The binding site on Gp230 mixes exposed hydrophobic side chains with acidic groups and open backbone, spread over strands and loops. A binder must cover the greasy parts while compensating the polar groups for the water they lose. Every verdict on binding here, like every structure, comes from computation rather than measurement.

Target sequence: MLRIVDEMNNEGTLIIKDEGNKLKFKIEEHNTGEEKTIKLGLKKLKKLYRSIDKYVNYDEIKRDDKDGCSYVLEKNKKFLEVELCVVNYGFVIGELTDSGRQDNWVVITVEDEEMEDILKELERKINELEGDTNEK

The starting design, a helical minibinder of 64 residues: MKKEMDEKEKRRLKNFIRRIKELVKEPDNDKKVKRALFLISQLKYALKYFGLEDLFKIIIKYIF

The predicted pose of the binder on its target:
């Protein structure tokens, strides 16, 4: 379990927890009492890892006209978004309307060191899940 | 207490300001307003981090 507390901007907590073959991501927003969750399996965990890794380790912001500042994952009318801020990141979990608009979301800030911890947690789970499939 | 911006940080700031400007051009709704306020608070934090607080009002004027 990884637990990250954002006491500065949006006062909330990000929790990343094992849940079978998935990781469960939860943000609890302290001021409103709102919380949102999303569960990601191996395929989406790898996509999330690769996207964050580019921001953190390769200093590569591809000049894509609309997506240079964030990465969005969607699953079952829920979304997780990682926003690249100047010195930190925004972590957003929310819901999608029937028309596909983002709604009912919560957000915390994550510092660079905490983002490294998230990458390590993603890598740990990805290796676990791939190791299980590669055991013979 | 100032930290000089390197080229990576300058590029991230430029892209972040563009992101905020694009967001405020979208049709208004309560969730857009909440997102914009979050991003603006992060802009203010970043400017303070680099000792550039005086630029906040100028940049906000540019965004809106």
């Amino acid at each position: 379990m990884l637990r990250i507390v954002d006491e500065m901007n949006n006062e909330g907590t990000l929790i990343i927890k094992d849940e079978g073959n998935k990781l469960k991501f939860k943000i609890e927003e302290h001021n409103t009492g709102e919380e949102k969750t999303i569960k990601l399996g191996l395929k989406k965990l790898k996509k999330l890892y690769r996207s964050i890794d580019k921001y953190v380790n390769y200093d590569e912001i591809k000049r894509d006209d609309k997506d240079g500042c964030s990465y969005v994952l969607e699953k079952n009318k829920k979304f997780l978004e990682v926003e690249l801020c100047v010195v930190n990141y925004g972590f957003v979990i929310g819901e999608l309307t029937d028309s596909g608009r983002q709604d009912n979301w919560v957000v915390i800030t994550v510092e660079d060191e905490e983002m490294e911890d998230i990458l390590k947690e993603l890598e740990r789970k990805i290796n676990e899940l791939e190791g299980d499939t590669n055991e013979k | 207490m100032k930290k000089e911006m390197d080229e990576k940080e300058k590029r991230r700031l430029k892209n972040f300001i563009r992101r905020i400007k694009e967001l405020v051009k979208e049709p208004d709704n309560d969730k857009k307003v909440k997102r914009a306020l979050f991003l603006i608070s992060q802009l203010k934090y970043a400017l303070k981090y680099f000792g550039l607080e005086d630029l906040f009002k100028i940049i906000i004027k540019y965004i809106f």

Each trial edits the template, meaning the best design so far, and is compared with it. Residues belong to the binder unless marked as the target's.

## Trial 1

How do Gln42 to Lys and Ala46 to Val alter recognition of the target?

Result: Predicted recognition worsens. On helix 2, Gln42 hydrogen-bonds to target Asn9 and Asn88, whereas lysine bonds to target Thr109. Val46 keeps alanine's contact with target Val86, but Arg12 loses some backbone bonds. Either edit could be responsible.

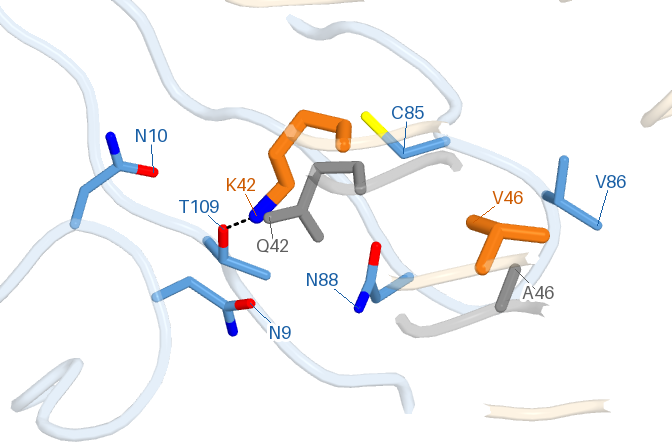
Gln42 to Lys and Ala46 to Val near target Asn9, Val86 and Asn88, with old side chains gray, new ones orange and target residues blue. Only one of the repeated predictions is pictured each time, with dashes for its possible hydrogen bonds; the text follows the consensus of the predictions, so the two can differ.

## Trial 2

Would Glu22 to Met make a stronger or weaker binder?

Result: Neither; predicted binding is comparable. This helix 1 position makes no lasting target contact with either side chain, which probably explains its tolerance.

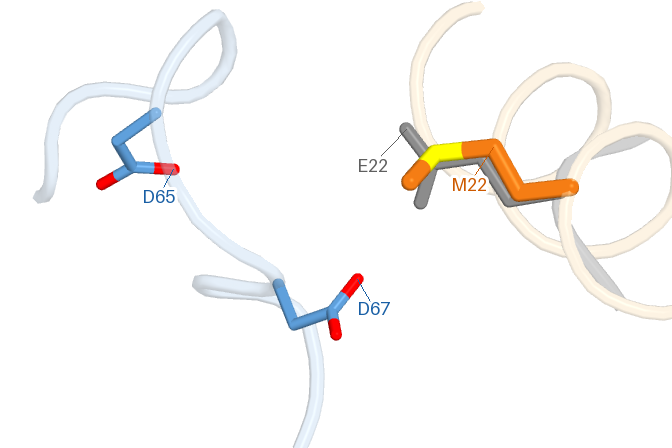
Glu22 to Met, with target Asp65 and Asp67.

## Trial 3

Is there any binding benefit from Arg35 to Tyr?

Result: None; it is a predicted liability. From helix 2, arginine forms salt bridges with target Glu81 and Glu83. Tyrosine hydrogen-bonds to target Glu83 and still touches target Trp105, but its neutral ring seems a poor exchange for that charge pairing.

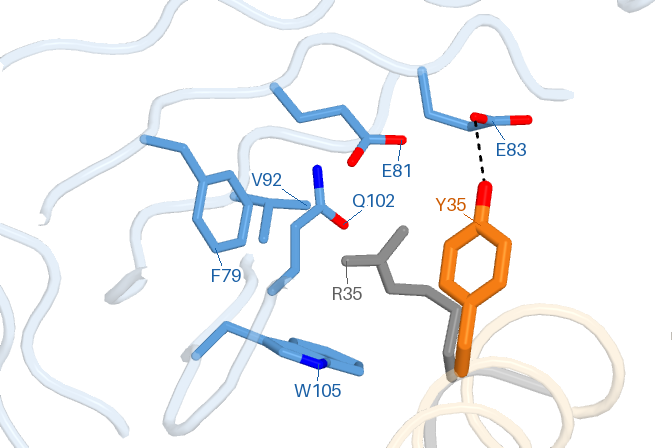
Arg35 to Tyr, with target Glu81, Glu83 and Trp105.

## Trial 4

What does Arg12 to Leu do to recognition?

Result: Modelled recognition worsens sharply. Arg12, on helix 1, lies against target Ile61, Leu84 and Val86 and hydrogen-bonds to the target backbone at Cys85, Val86 and Asn88. The variant cannot be placed reliably, plausibly because leucine's side chain lacks arginine's reach and hydrogen-bond donors.

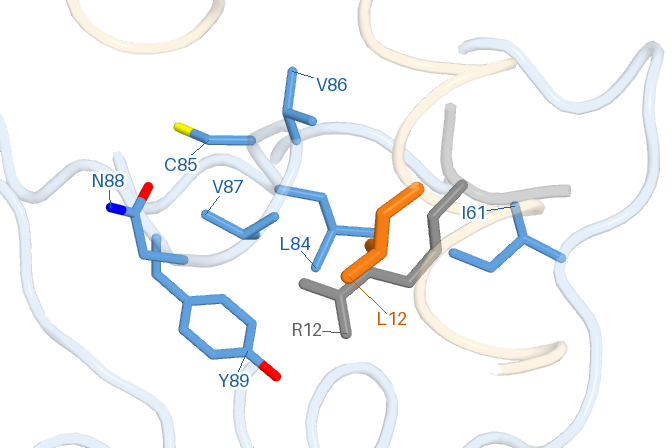
Arg12 to Leu, with target Leu84, Cys85, Val86 and Asn88.

## Trial 5

Is binding stronger or weaker after Arg18 to Asn?

Result: Neither, by prediction. Arg18 on helix 1 only grazes target Asp65 and Cys69, so little appears lost when the shorter asparagine falls out of contact.

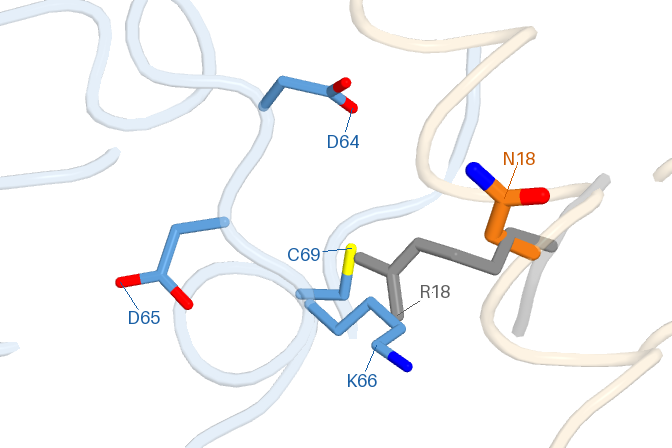
Arg18 to Asn, with target Asp65 and Cys69.

## Trial 6

Does binding benefit from Lys31 to Phe with Arg35 to Ser?

Result: No benefit and no harm are predicted. Position 31 on helix 2 moves from target Asp103 to target Arg101 and Gln102, while serine gives up arginine's salt bridges. The new packing may offset that loss, so those bridges are not indispensable.

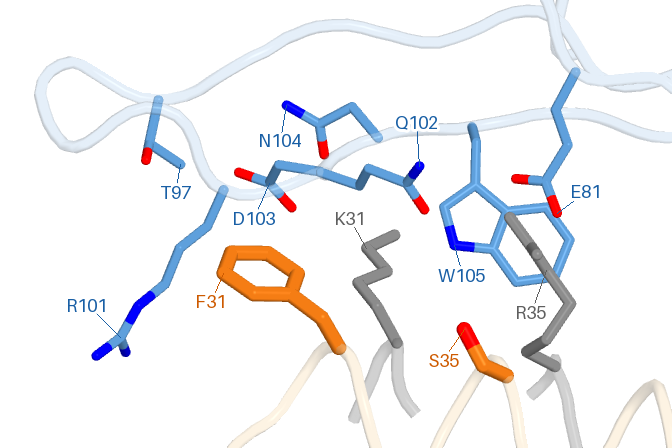
Lys31 to Phe and Arg35 to Ser, with target Glu81, Arg101 and Gln102.

## Trial 7

How does recognition respond to Arg12 to Gln with Gln42 to Arg?

Result: It worsens in the prediction. Gln12 touches target Tyr58 and Leu84 but makes none of arginine's backbone bonds. Arg42 keeps glutamine's packing without its hydrogen bonds. Both positions lose polar contacts, and their costs cannot be separated.

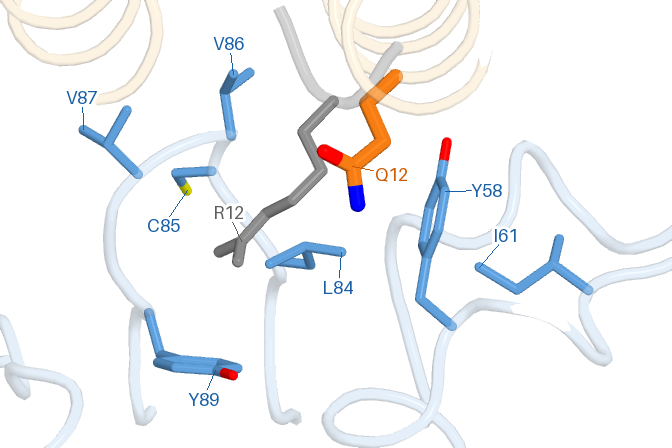
Arg12 to Gln, with target Tyr58, Leu84 and Val86.

## Trial 8

Would Glu9 to Asp with Ala46 to Met strengthen or weaken binding?

Result: Weaker binding is expected. In the template, Glu9 on helix 1 brushes target Val86 and Ala46 rests against it. Methionine may crowd that spot, but the variant's placement is too uncertain to tell.

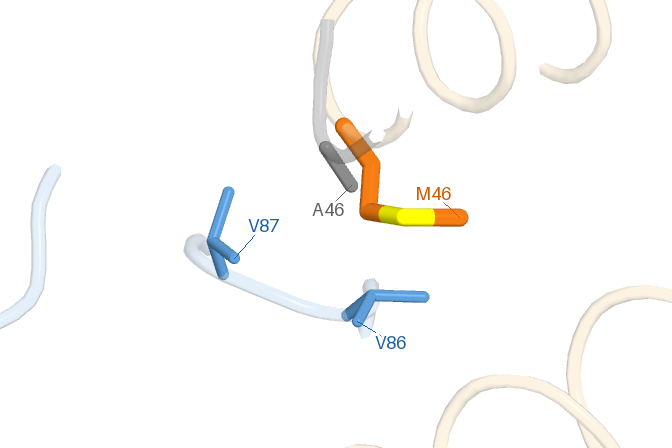
Ala46 to Met, with target Val86 and Val87.

## Trial 9

Is anything gained from Leu13 to Lys with Phe38 to Thr?

Result: No; the predicted penalty is large, and no dependable pose emerges. Leu13 on helix 1 normally covers target Val86, and Phe38 on helix 2 covers target Gly90, Val107 and Thr109. A charge and a small polar group presumably suit these largely nonpolar surfaces poorly.

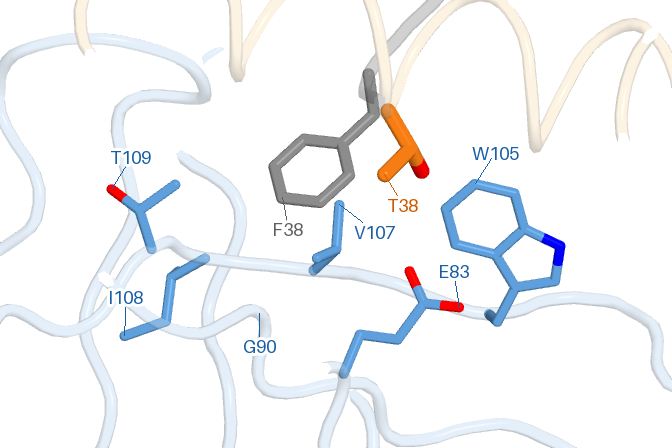
Phe38 to Thr, laid onto the template's pose, with target Gly90, Val107 and Thr109.

## Trial 10

How do Arg12 to Tyr and Gln42 to Thr affect recognition?

Result: Computed recognition is far worse, with no trustworthy bound arrangement. A rigid ring and a short threonine probably cannot reproduce the template's hydrogen bonds around target Asn88, though neither edit is isolated.

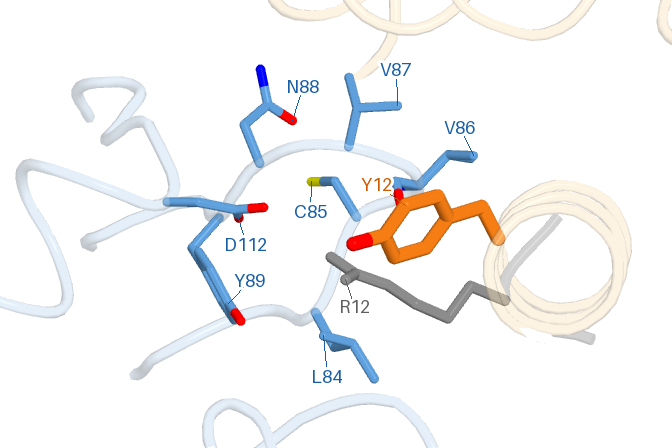
Arg12 to Tyr, overlaid on the template's pose, with target Cys85, Val86 and Asn88.

## Trial 11

With Leu39 to Ile, would you call the binder stronger or weaker?

Result: Weaker, as modelled, and its pose is uncertain. Leu39 on helix 2 only skims target Glu83, so the contacts do not explain the loss.

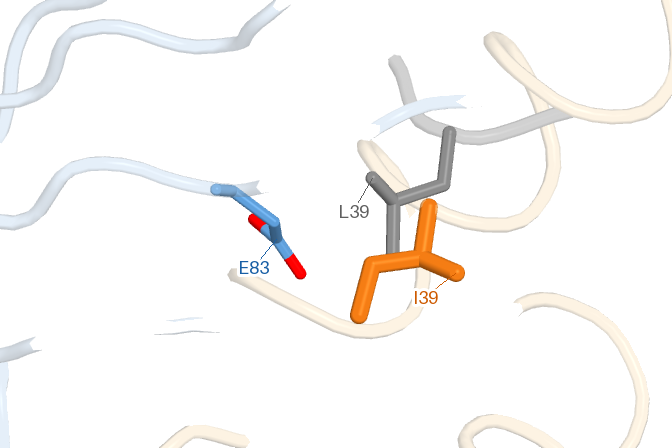
Leu39 to Ile, with target Glu83.

## Trial 12

Does Arg11 to Leu bring any benefit?

Result: Predicted binding neither gains nor suffers. Helix 1 loses a salt bridge to target Asp59, and leucine makes only glancing contact with target Ile61 and Asp65. That bridge apparently contributes little.

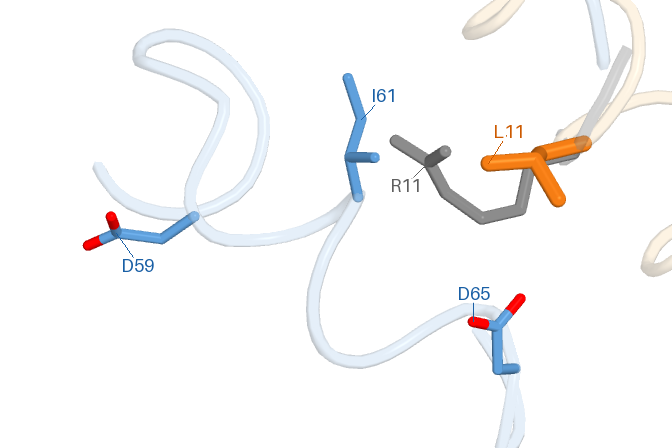
Arg11 to Leu, with target Asp59, Ile61 and Asp65.

## Trial 13

What happens to recognition with Arg11 to Glu and Ala46 to Arg?

Result: It is predicted to worsen greatly. Glutamate could repel target Asp59, and arginine could be too bulky and polar beside target Val86. Without a reliable pose, both remain conjectures.

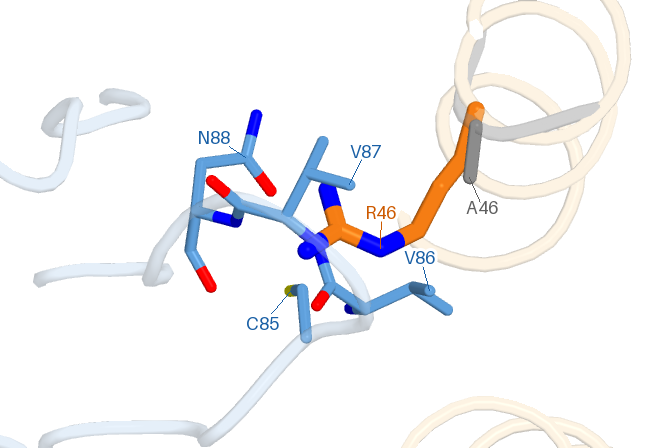
Ala46 to Arg, laid onto the template's pose, with target Val86 and Val87.

## Trial 14

Do Glu9 to Gln and Lys31 to Gly give a stronger or weaker binder?

Result: Stronger, by prediction, and both edits enter the template. Gln9 brushes target Val86 as glutamate does. Gly31 gives up lysine's packing against target Asp103 and lightly meets target Gln102 and Trp105. These contacts do not explain the gain.

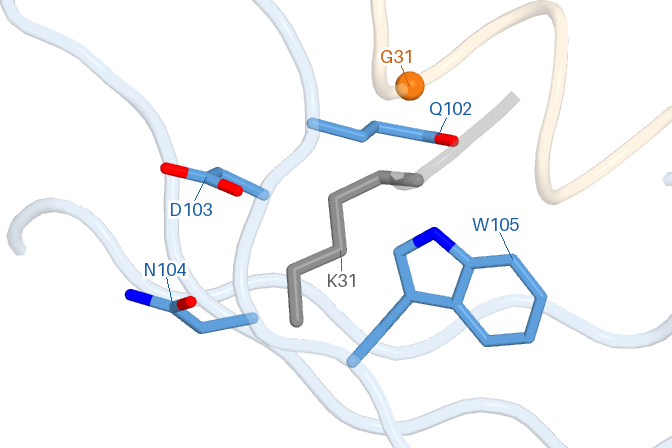
Lys31 to Gly, with target Gln102, Asp103 and Trp105.

## Trial 15

Is there any benefit from Arg18 to Glu with Ala46 to Met?

Result: None; the pair is a large predicted liability. Position 18 loses a faint contact with target Arg63. Met46 still meets target Val86, but Arg12 loses its backbone bonds to that loop. Bulk at 46 may disturb the fit, although the charge reversal could also contribute.

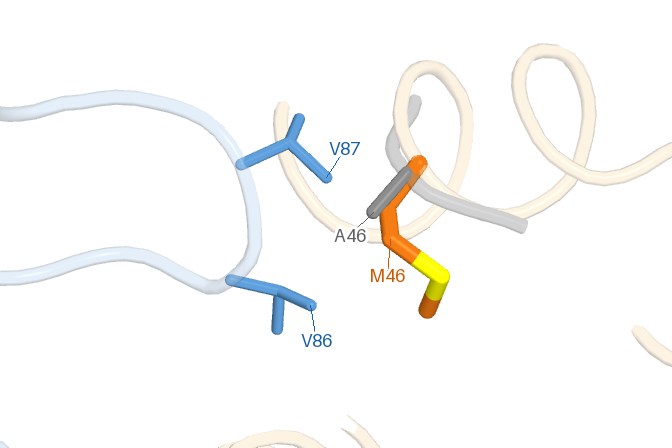
Ala46 to Met, with target Val86 and Val87.

## Trial 16

How does Lys32 to Glu alter recognition?

Result: Predicted recognition improves, and the edit joins the template. Lysine on helix 2 has no steady partner, whereas glutamate forms a salt bridge with target Arg101. Nearby, Asp28 gains contact with target Arg101, and Asn29 with target Gln102 and Asp103. These gains apparently outweigh the hydrogen bonds that Arg12 loses to target Val86 and Asn88, and Gln42 to target Asn88.

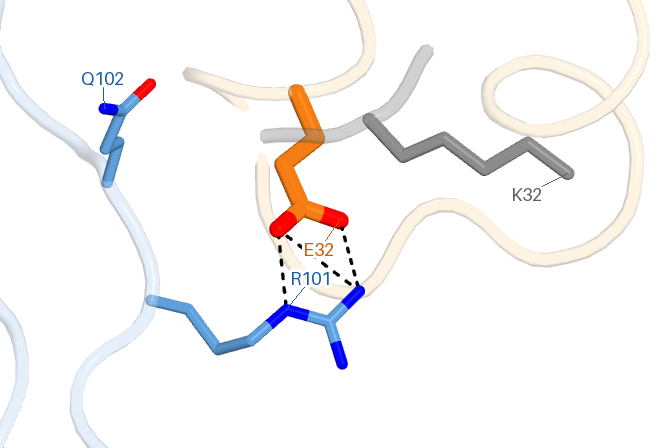
Lys32 to Glu, with target Arg101 and Gln102.

## Trial 17

Would Gly31 to Ser with Phe50 to Trp make binding stronger or weaker?

Result: Weaker, as computed. In the template, Gly31 now hydrogen-bonds through its backbone to target Asp103 and Trp105; serine bonds to target Gln102 and Trp105 instead. Trp50 on helix 2 adds target Val86 to phenylalanine's contact with target Val87. The contacts offer no clear cause.

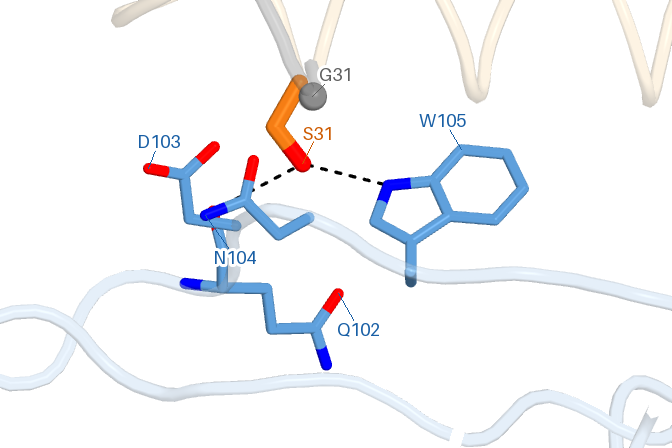
Gly31 to Ser, with target Gln102, Asp103 and Trp105.

## Trial 18

Does binding benefit from Asp28 to Lys with Phe38 to Trp?

Result: Yes, a benefit is predicted, and both edits are kept. Loop position 28 touches target Arg101 either way. Phe38 contacts target Val107 and Thr109, while tryptophan spreads across target Glu83, Cys85, Gly90, Trp105 and Val107. Broader coverage is a plausible reason, but neither edit is tested alone.

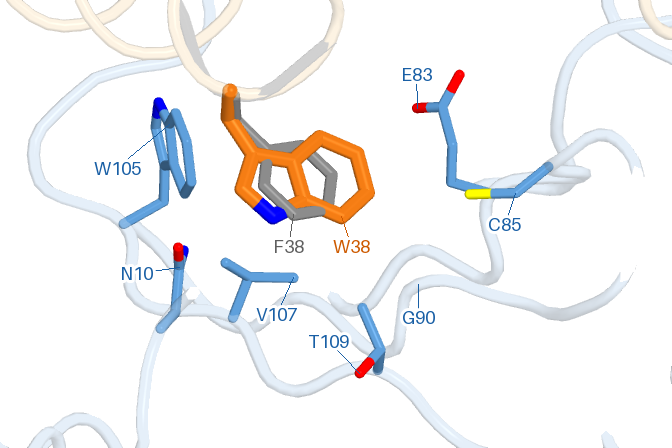
Phe38 to Trp, with target Glu83, Cys85, Gly90, Trp105 and Val107.

## The resulting design

The best design carries Glu9 to Gln, Asp28 to Lys, Lys31 to Gly, Lys32 to Glu and Phe38 to Trp. It is predicted to bind far better than the start, with a confidently modelled interface.

Final sequence: MKKEMDEKQKRRLKNFIRRIKELVKEPKNDGEVKRALWLISQLKYALKYFGLEDLFKIIIKYIF

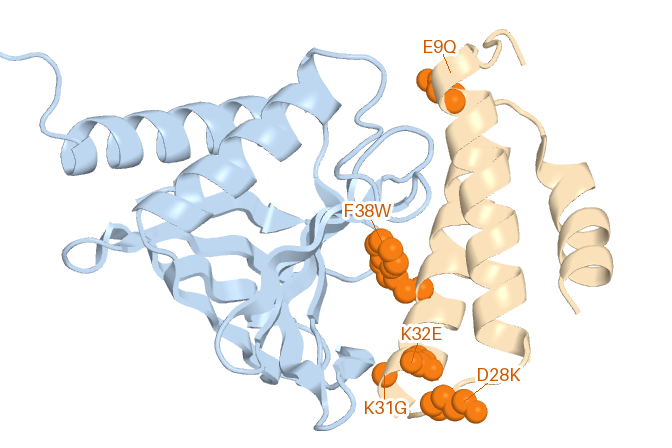
The final complex, with the target pale blue, the binder pale orange and side chains that differ from the start as orange spheres.

## What Gp230 wants

The predictions favor nonpolar cover for the target's Cys85 to Val87 loop, supplied by Leu13, Phe16, Tyr45, Ala46, Tyr49 and Phe50, with Arg12 hydrogen-bonding to its backbone. They also favor designs with a large aromatic at 38 and glutamine at 42, though those positions change only alongside others.

Charge is best matched locally. Glu32 pairs with target Arg101, Lys34 with target Glu29, and Arg19 and Arg35 with target Glu81 and Glu83. Glycine at 31 fits beside target Asp103 and Trp105, while positions 11, 18 and 22 tolerate the uncharged replacements tried.

The predictions disfavor replacing Arg12, or putting tyrosine at 35 or isoleucine at 39. On the less direct evidence of paired edits, they also disfavor enlarging Ala46 and making positions 13 and 38 polar.